# Swaps in a nanobody directed at bacterial arsenate reductase

The target was bacterial arsenate reductase.

Target sequence: MTVSILHNPRCSKSRATLALLDEHDVKVDVILYLEDTPSVDELKSIISKLGIEAHELIRFNESVAGDLGIKTTDERSQQEWIELMVNNPILIERPVVISSDKAAIGRPPENVLDII

Starting nanobody (VHH), numbered sequentially along the chain: EVQLVESGGGVVQPGGSLRLSCAASGFTFSENFMSWVRQAPGKGPEWVSSILRREGQALYADSVKGRFTISRDNSKNTLYLQMNSLRPEDTALYYCARDPSSPSGTYFDYSSQGTLVTVSS

Folding the sequences together gives this model.
């Protein structure tokens, strides 16, 4: 079984999640999303697999969110939120683990065990 | 007790190479996801590279891709960092670290003094 992970090595939960997948003998395609950001279509697919709204994937406490003037109460389309994340990948919540038909946010890291 | 002992640092000119080693003891080295972290004077820790226990998959910070190579020798309980095309920006104290899979883990598990790399003319 192979999964993908949107990984940030500076984030302790992202590292713990990757280590957990490795311990369970799961083959992992590691995507350093700050350098190799998903396309709009790829992020749409991930959000659909997560079963959430696009804005729920955004880290609104990042300084970039303040610089952009965005808030949790903003009324934007799904497409607009996705484009913001693609253009400002630091806004994307991490880690995200993606299988063929499901995804999970590794917060806590153990959440990803439900999809492997 | 867990021990991580770094070596191989030194003074080199820009464009030079060094190979860092990290001798590990007190835990099952082959079962651990391992990393290199560096800290330049007056700055916080910066992740450099990691290597997974299975498959040996390596990950690199963008700043070192193509120049640094992480590797491990599980028979010698040793982690390596081959550093080529060194730049003054690479000057830092380098640590190896064990990355636990603990759900509550919020830090690299550092247990060493590190090894100093100085890149200058």

All structures and binding outcomes here are predictions, with no experimental measurements behind them.

## Design 1: L52V+R53K

L52V+R53K was computed to be strongly unfavorable relative to the starting nanobody. Binder Leu52 had rested against target Leu18 and Asp22, while binder Arg53 hydrogen-bonded to target Asp22 and formed salt bridges with Asp22 and Asp25. The variant could not be placed reliably. Valine's shorter reach or lysine's more limited hydrogen bonding may have been responsible.

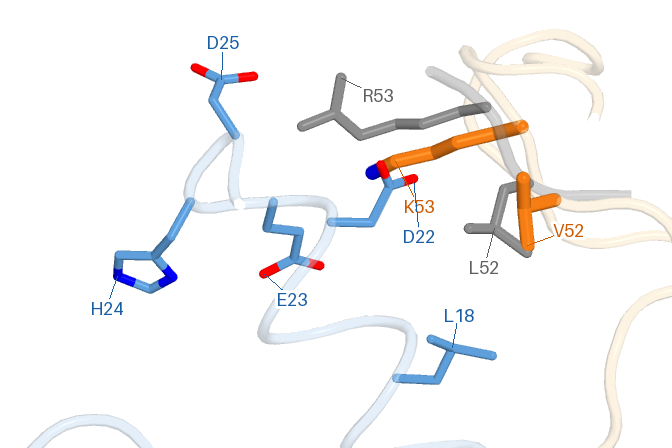
L52V+R53K near target Leu18, Asp22 and Asp25, with old side chains gray, new ones orange and target residues blue. Dashes in these pictures mark polar contacts in a single prediction; only those that persist from model to model count as bonds in the text.

## Design 2: L59W

Predicted binding was reduced by L59W. Binder Leu59 had made a nonpolar contact with target Val30, and no dependable binding geometry emerged with tryptophan. The indole ring may have been too bulky for this spot.

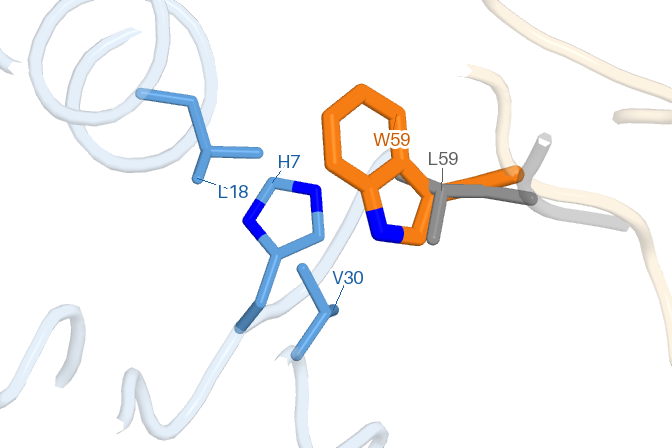
L59W beside target His7, Leu18 and Val30.

## Design 3: R53Y+S101N

The calculation strongly disfavored R53Y+S101N. Tyrosine removed the binder charge facing target Asp22 and Asp25, and asparagine replaced a CDR3 serine that touched target Ala19 and hydrogen-bonded to Glu23. The complex became uncertain, and this design alone could not apportion the loss.

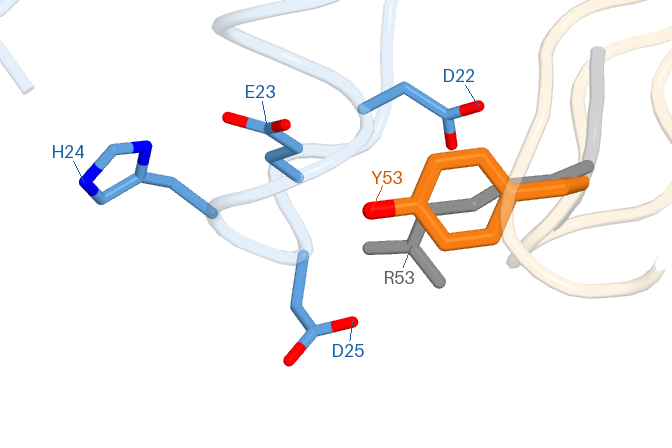
The R53Y swap with target Asp22, Glu23, His24 and Asp25.

## Design 4: R53Y

R53Y alone was predicted to be deleterious. A neutral phenol cannot reproduce arginine's salt bridges to target Asp22 and Asp25, which plausibly explained the lack of a well-defined complex. The loss was smaller than in design 3, suggesting that S101N had carried its own cost there.

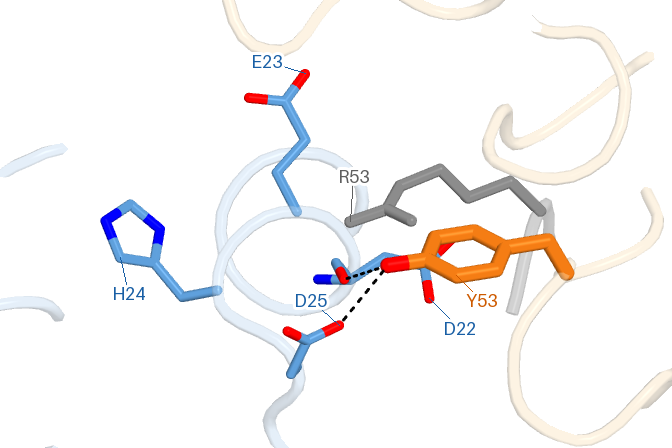
R53Y facing the target stretch from Asp22 to Asp25.

## Design 5: L59S

With L59S, the modelled interface deteriorated. Serine offered little nonpolar surface to replace leucine's contact with target Val30, and the binder's position was unresolved. Since both a larger and a smaller residue had fared worse, this site appeared to suit a medium-sized hydrophobic side chain.

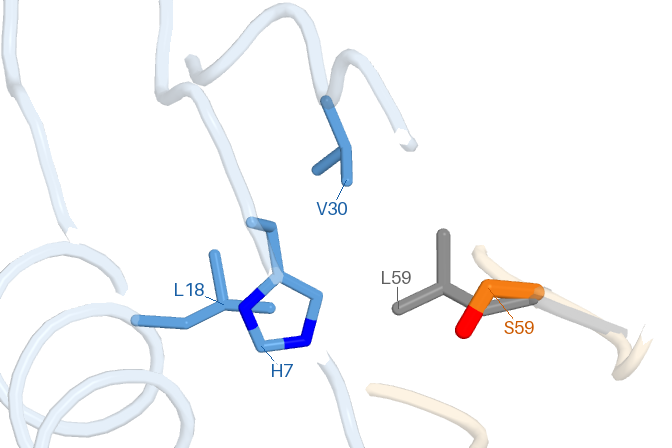
L59S laid onto the earlier design's pose, near target His7, Leu18 and Val30.

## Design 6: D99S+T106D

D99S+T106D was favored by the calculation and became the current lead. Binder Asp99 had formed a salt bridge with target Arg15, whereas Ser99 only grazed Arg15 and Ala19. Binder Asp106, like the threonine before it, made marginal contact with target Ser12 and Arg15. Binder Arg53 also lost its salt bridge to target Asp22, although it kept the one to Asp25. These contacts did not explain the gain, and neither swap could be credited alone.

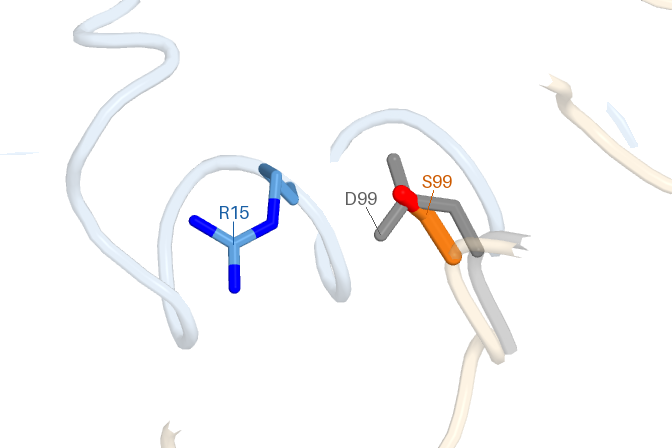
The D99S swap next to target Arg15.

## Design 7: R54P+L59I

Adding R54P+L59I to the current lead greatly reduced predicted binding. Binder Arg54 had lain against target Lys27, and binder Leu59 against target Val30; the new contacts could not be assigned. Proline may have distorted the CDR2 backbone, or beta-branched isoleucine may have fitted less well than leucine.

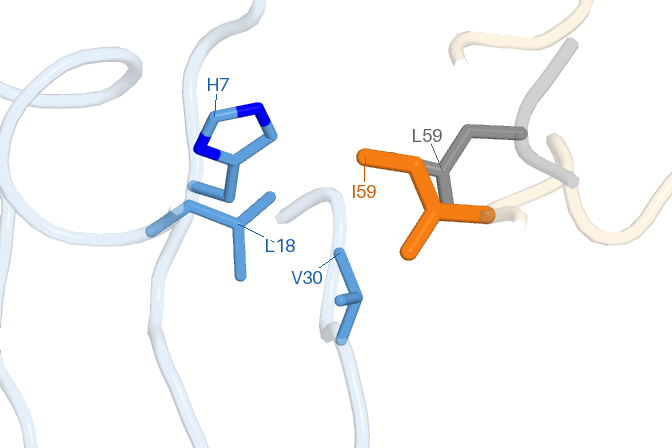
The L59I swap with target His7, Leu18 and Val30.

## Design 8: S101H

S101H was computed to be unfavorable. Binder Ser101 had fitted against target Ala19 while hydrogen-bonding to Glu23, and the histidine variant had no settled orientation. Histidine can also form hydrogen bonds, so the result suggested that serine's small size or hydroxyl geometry mattered against this helix.

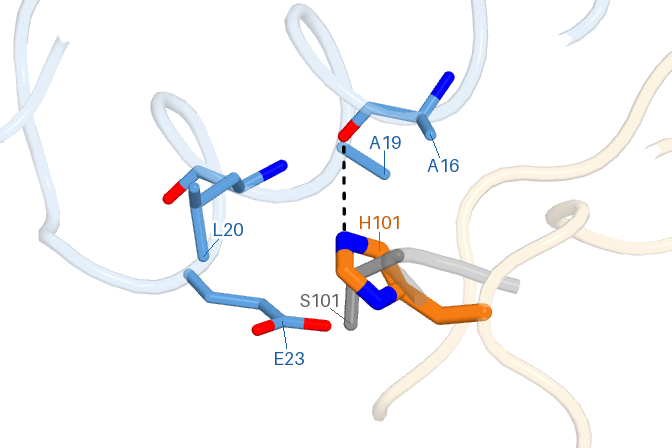
S101H alongside target Ala16, Ala19, Leu20 and Glu23.

## Design 9: R53Y

R53Y, now made on the D99S+T106D background, was strongly disfavored. In the current lead, binder Arg53 hydrogen-bonded to the backbone of target Asp22 and Glu23 and paired with the charge of Asp25. Tyrosine again gave no trustworthy complex, consistent with this acidic patch preferring a positively charged hydrogen-bond donor.

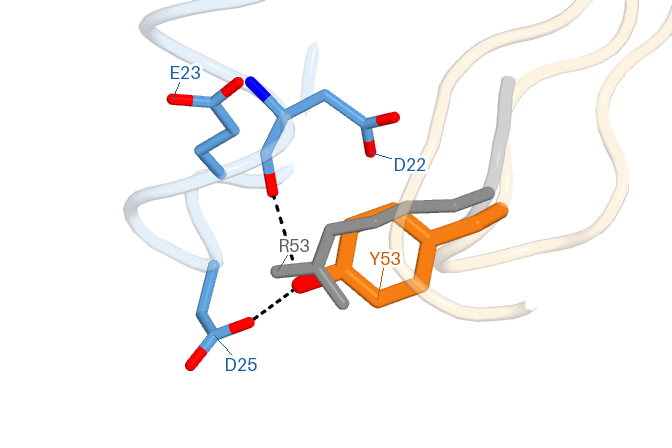
R53Y near target Asp22, Glu23 and Asp25.

## Design 10: L52F+R53Y

The modelled interface deteriorated sharply with L52F+R53Y. Aromatic rings replaced both the binder leucine that met target Leu18 and Asp22 and the arginine that paired with target Asp25, leaving the binding mode undefined. R53Y alone had already caused a large loss, so little could be inferred about phenylalanine.

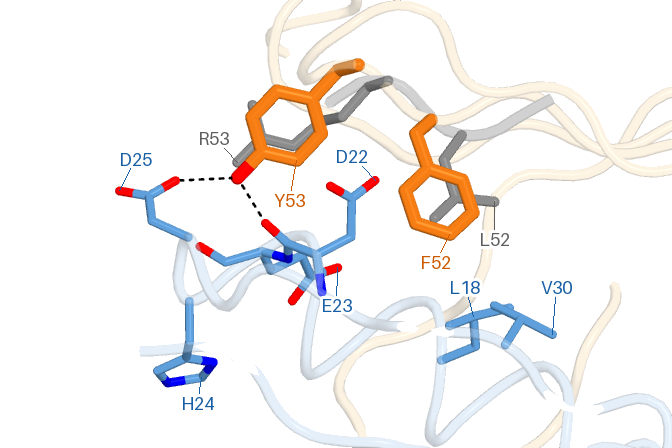
L52F+R53Y with target Leu18, Asp22, Asp25 and Val30.

## Design 11: L52I+S101R

L52I+S101R was predicted to be highly deleterious. Isoleucine altered the branching of the side chain facing target Leu18 and Asp22, and arginine replaced the serine beside target Ala19 and Glu23. Although arginine could in principle pair with Glu23, no credible arrangement was found. Its bulk was a possible cause, but the swaps were not separated.

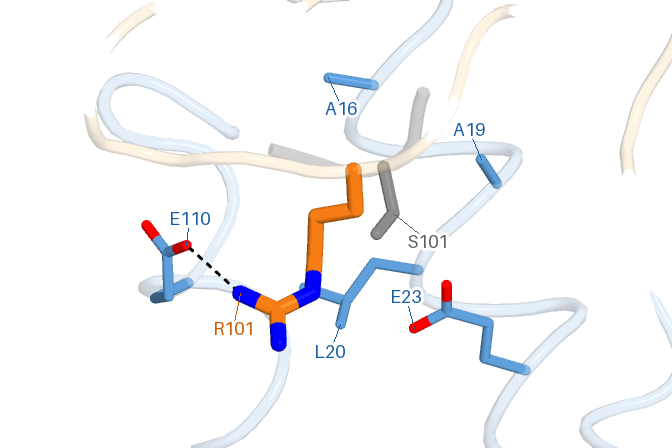
The S101R swap among target Ala16, Ala19, Leu20, Glu23 and Glu110.

## Design 12: F33A+L52K

Predicted binding fell steeply with F33A+L52K. Binder Phe33 had covered target Leu18 and Ala19, with binder Leu52 also meeting Leu18. The variant's placement was uncertain. Removing the ring and introducing a charge probably disrupted this hydrophobic cluster, even with target Asp22 nearby as a potential partner for lysine.

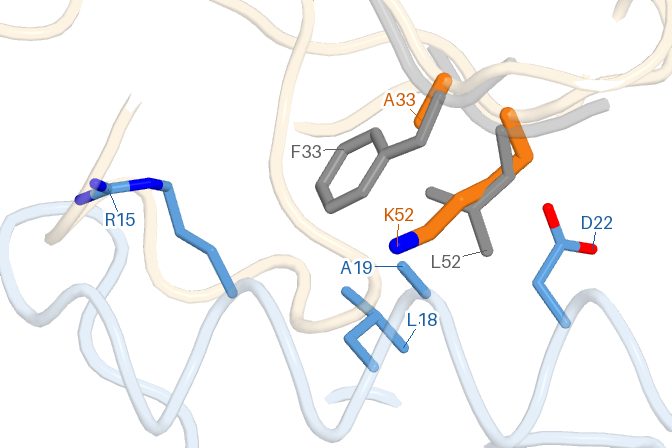
F33A+L52K superimposed on the earlier design's pose, with target Arg15, Leu18, Ala19 and Asp22.

## Design 13: S101R+D106L

S101R+D106L was computed to be very unfavorable. The binder lost the serine hydroxyl that bonded to target Glu23 and a carboxylate at the edge of target Ser12 and Arg15, and it could no longer be positioned with confidence. Crowding at position 101 or the loss of negative charge near target Arg15 could have contributed.

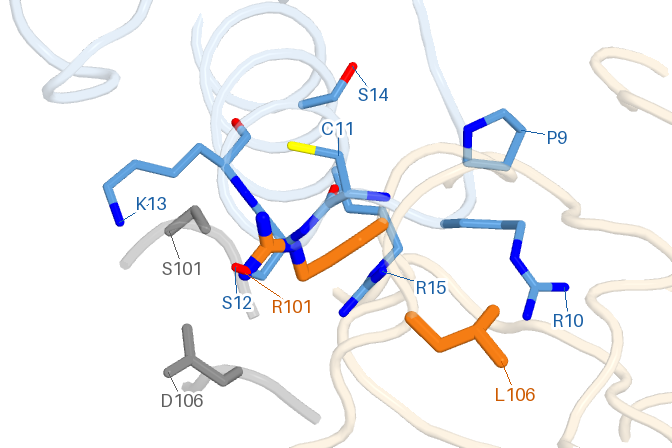
S101R+D106L laid onto the earlier design's pose, with target residues Pro9 through Arg15.

## Design 14: S101Y+Y107I

The calculation disfavored S101Y+Y107I. Binder Tyr107 had only brushed target Arg15, whereas binder Ser101 engaged target Ala19 and Glu23. The new contacts were indeterminate. The result fitted a preference for a small residue at position 101, although an effect of Y107I could not be excluded.

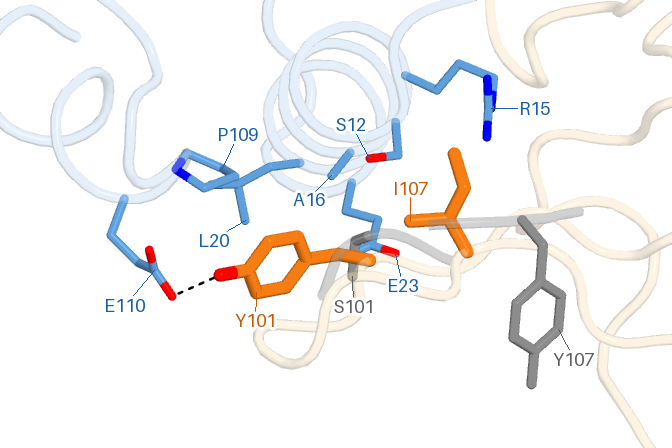
S101Y+Y107I near target Ser12, Arg15, Ala16, Leu20 and Glu23.

## Design 15: P100T+G105S

P100T+G105S was predicted to be beneficial, and both swaps joined D99S+T106D in the current lead. Binder Pro100 had lightly touched target Ala16 and Ala19; Thr100 did likewise and also just reached Glu23. Neither glycine nor serine at binder position 105 held a persistent target contact. Such small differences did not account for the gain. Replacing proline and glycine changes backbone preferences, so a better CDR3 conformation was one possibility.

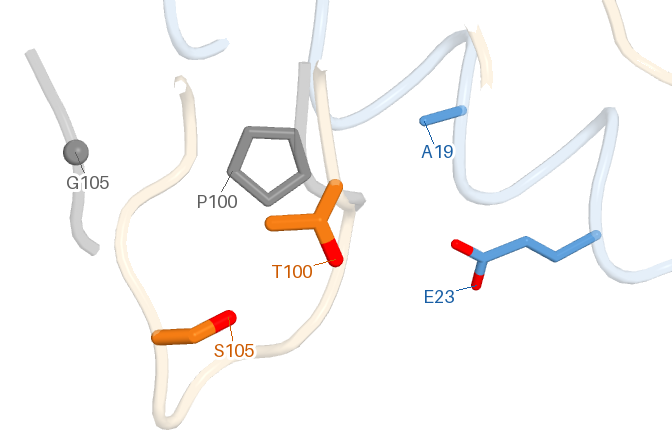
P100T+G105S with target Ala19 and Glu23.

## Design 16: F33P+L52N

F33P+L52N caused a large deterioration of the modelled interface. As in design 12, the swaps removed two binder side chains that covered target Leu18, along with Ala19 and Asp22, and no reliable complex resulted. Lost hydrophobic contact was a likely reason, and proline may also have strained the backbone.

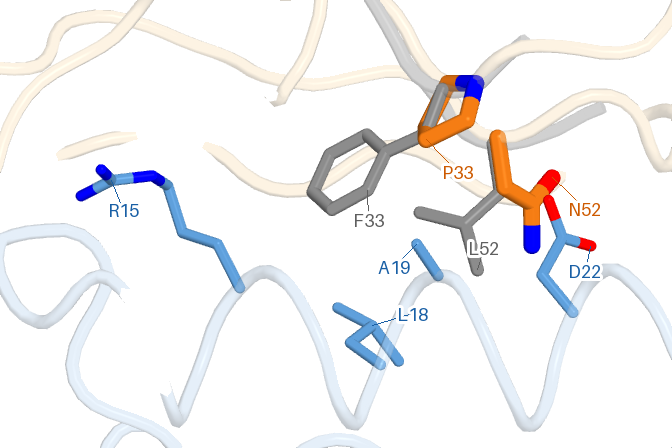
F33P+L52N overlaid on the earlier design's pose, beside target Arg15, Leu18, Ala19 and Asp22.

## Design 17: L52F

L52F alone was predicted to be neutral and was not carried forward. Binder Phe52 kept leucine's contacts with target Leu18 and Asp22 and extended to Val28. Elsewhere, binder Arg53 gained contact with target Glu23, and binder Pro103 with target Lys13 and Pro109. In exchange, binder Arg54 lost its contact with target Lys27, as did binder Phe108 with target Arg15. These changes apparently balanced, which also pointed to R53Y as the main liability in design 10, albeit on a different background.

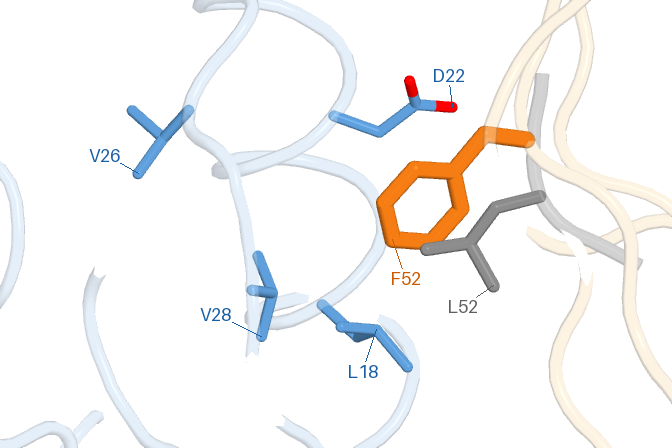
L52F with target Leu18, Asp22, Val26 and Val28.

## Design 18: L52H+P103M

L52H+P103M was heavily disfavored by the calculation. Binder Pro103 had no lasting target contact in the current lead, while binder Leu52 lay against target Leu18 and Asp22. The variant's interface was unresolved. A polar imidazole may have suited Leu18 less well than leucine or phenylalanine, but methionine could equally have disturbed CDR3.

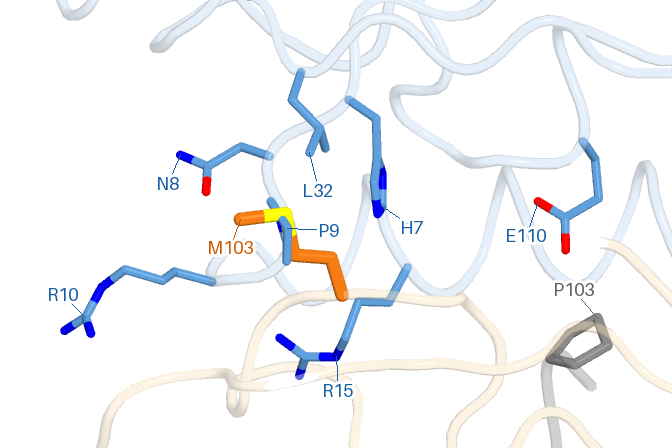
The P103M swap laid onto the earlier design's pose, near target Pro9, Arg10, Arg15 and Leu32.

## Design 19: P103A

Predicted binding was improved by P103A, which was retained. Where proline had made no consistent contact, binder Ala103 lightly touched target Ser12 and Ala16. Binder Arg54 also gained a hydrogen bond to the backbone of target Asp25. Removing the proline ring may have let CDR3 settle against the helix and subtly repositioned the binder.

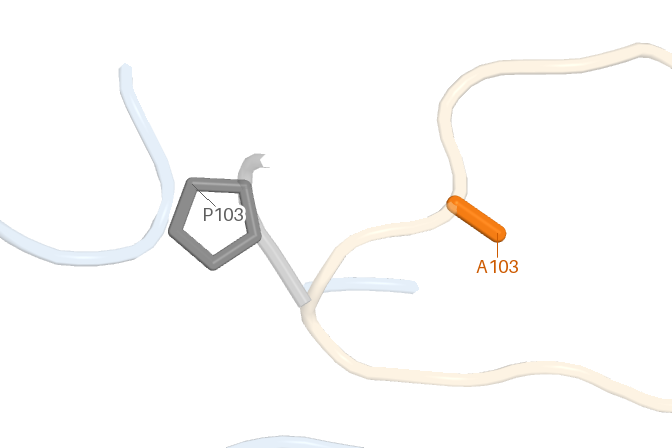
P103A, with the old binder laid onto the new pose and no target residue close enough to be drawn.

## Final design and target preferences

Design 19 was the best overall. It carried D99S+P100T+P103A+G105S+T106D, all in CDR3, and was computed to be far more favorable than the starting nanobody, with a confidently modelled interface.

Final sequence: EVQLVESGGGVVQPGGSLRLSCAASGFTFSENFMSWVRQAPGKGPEWVSSILRREGQALYADSVKGRFTISRDNSKNTLYLQMNSLRPEDTALYYCARSTSSASSDYFDYSSQGTLVTVSS

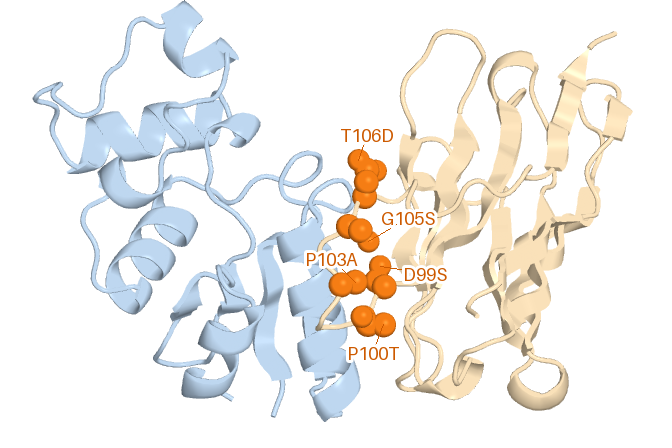
The final complex, with the target pale blue, the binder pale orange and side chains that differ from the start as orange spheres.

The predictions favored keeping the binder's hydrophobic contacts: Phe33 on target Arg15, Leu18 and Ala19, Leu52 on target Leu18, and Leu59 on target Val30. Position 52 also accepted phenylalanine. Binder Trp47, which was never varied, covered target Pro9 and Leu32.

At the target's acidic patch, the favored binder residues were Arg53, which hydrogen-bonded to target Asp22 and formed a salt bridge with Asp25, and the small Ser101, which hydrogen-bonded to target Glu23. Binder Arg54, Gln57 and Ser104 added hydrogen bonds to target Asp25, Val28 and Ser12, respectively.

The calculation disfavored tyrosine at binder position 53, tryptophan or serine at 59 and histidine at 101. Other large residues at 101, and joint replacement of Phe33 and Leu52, also appeared best avoided, though that evidence came only from paired swaps. Overall, the predictions favored preserving the central contacts while adjusting the CDR3 positions around Ser101 with small side chains.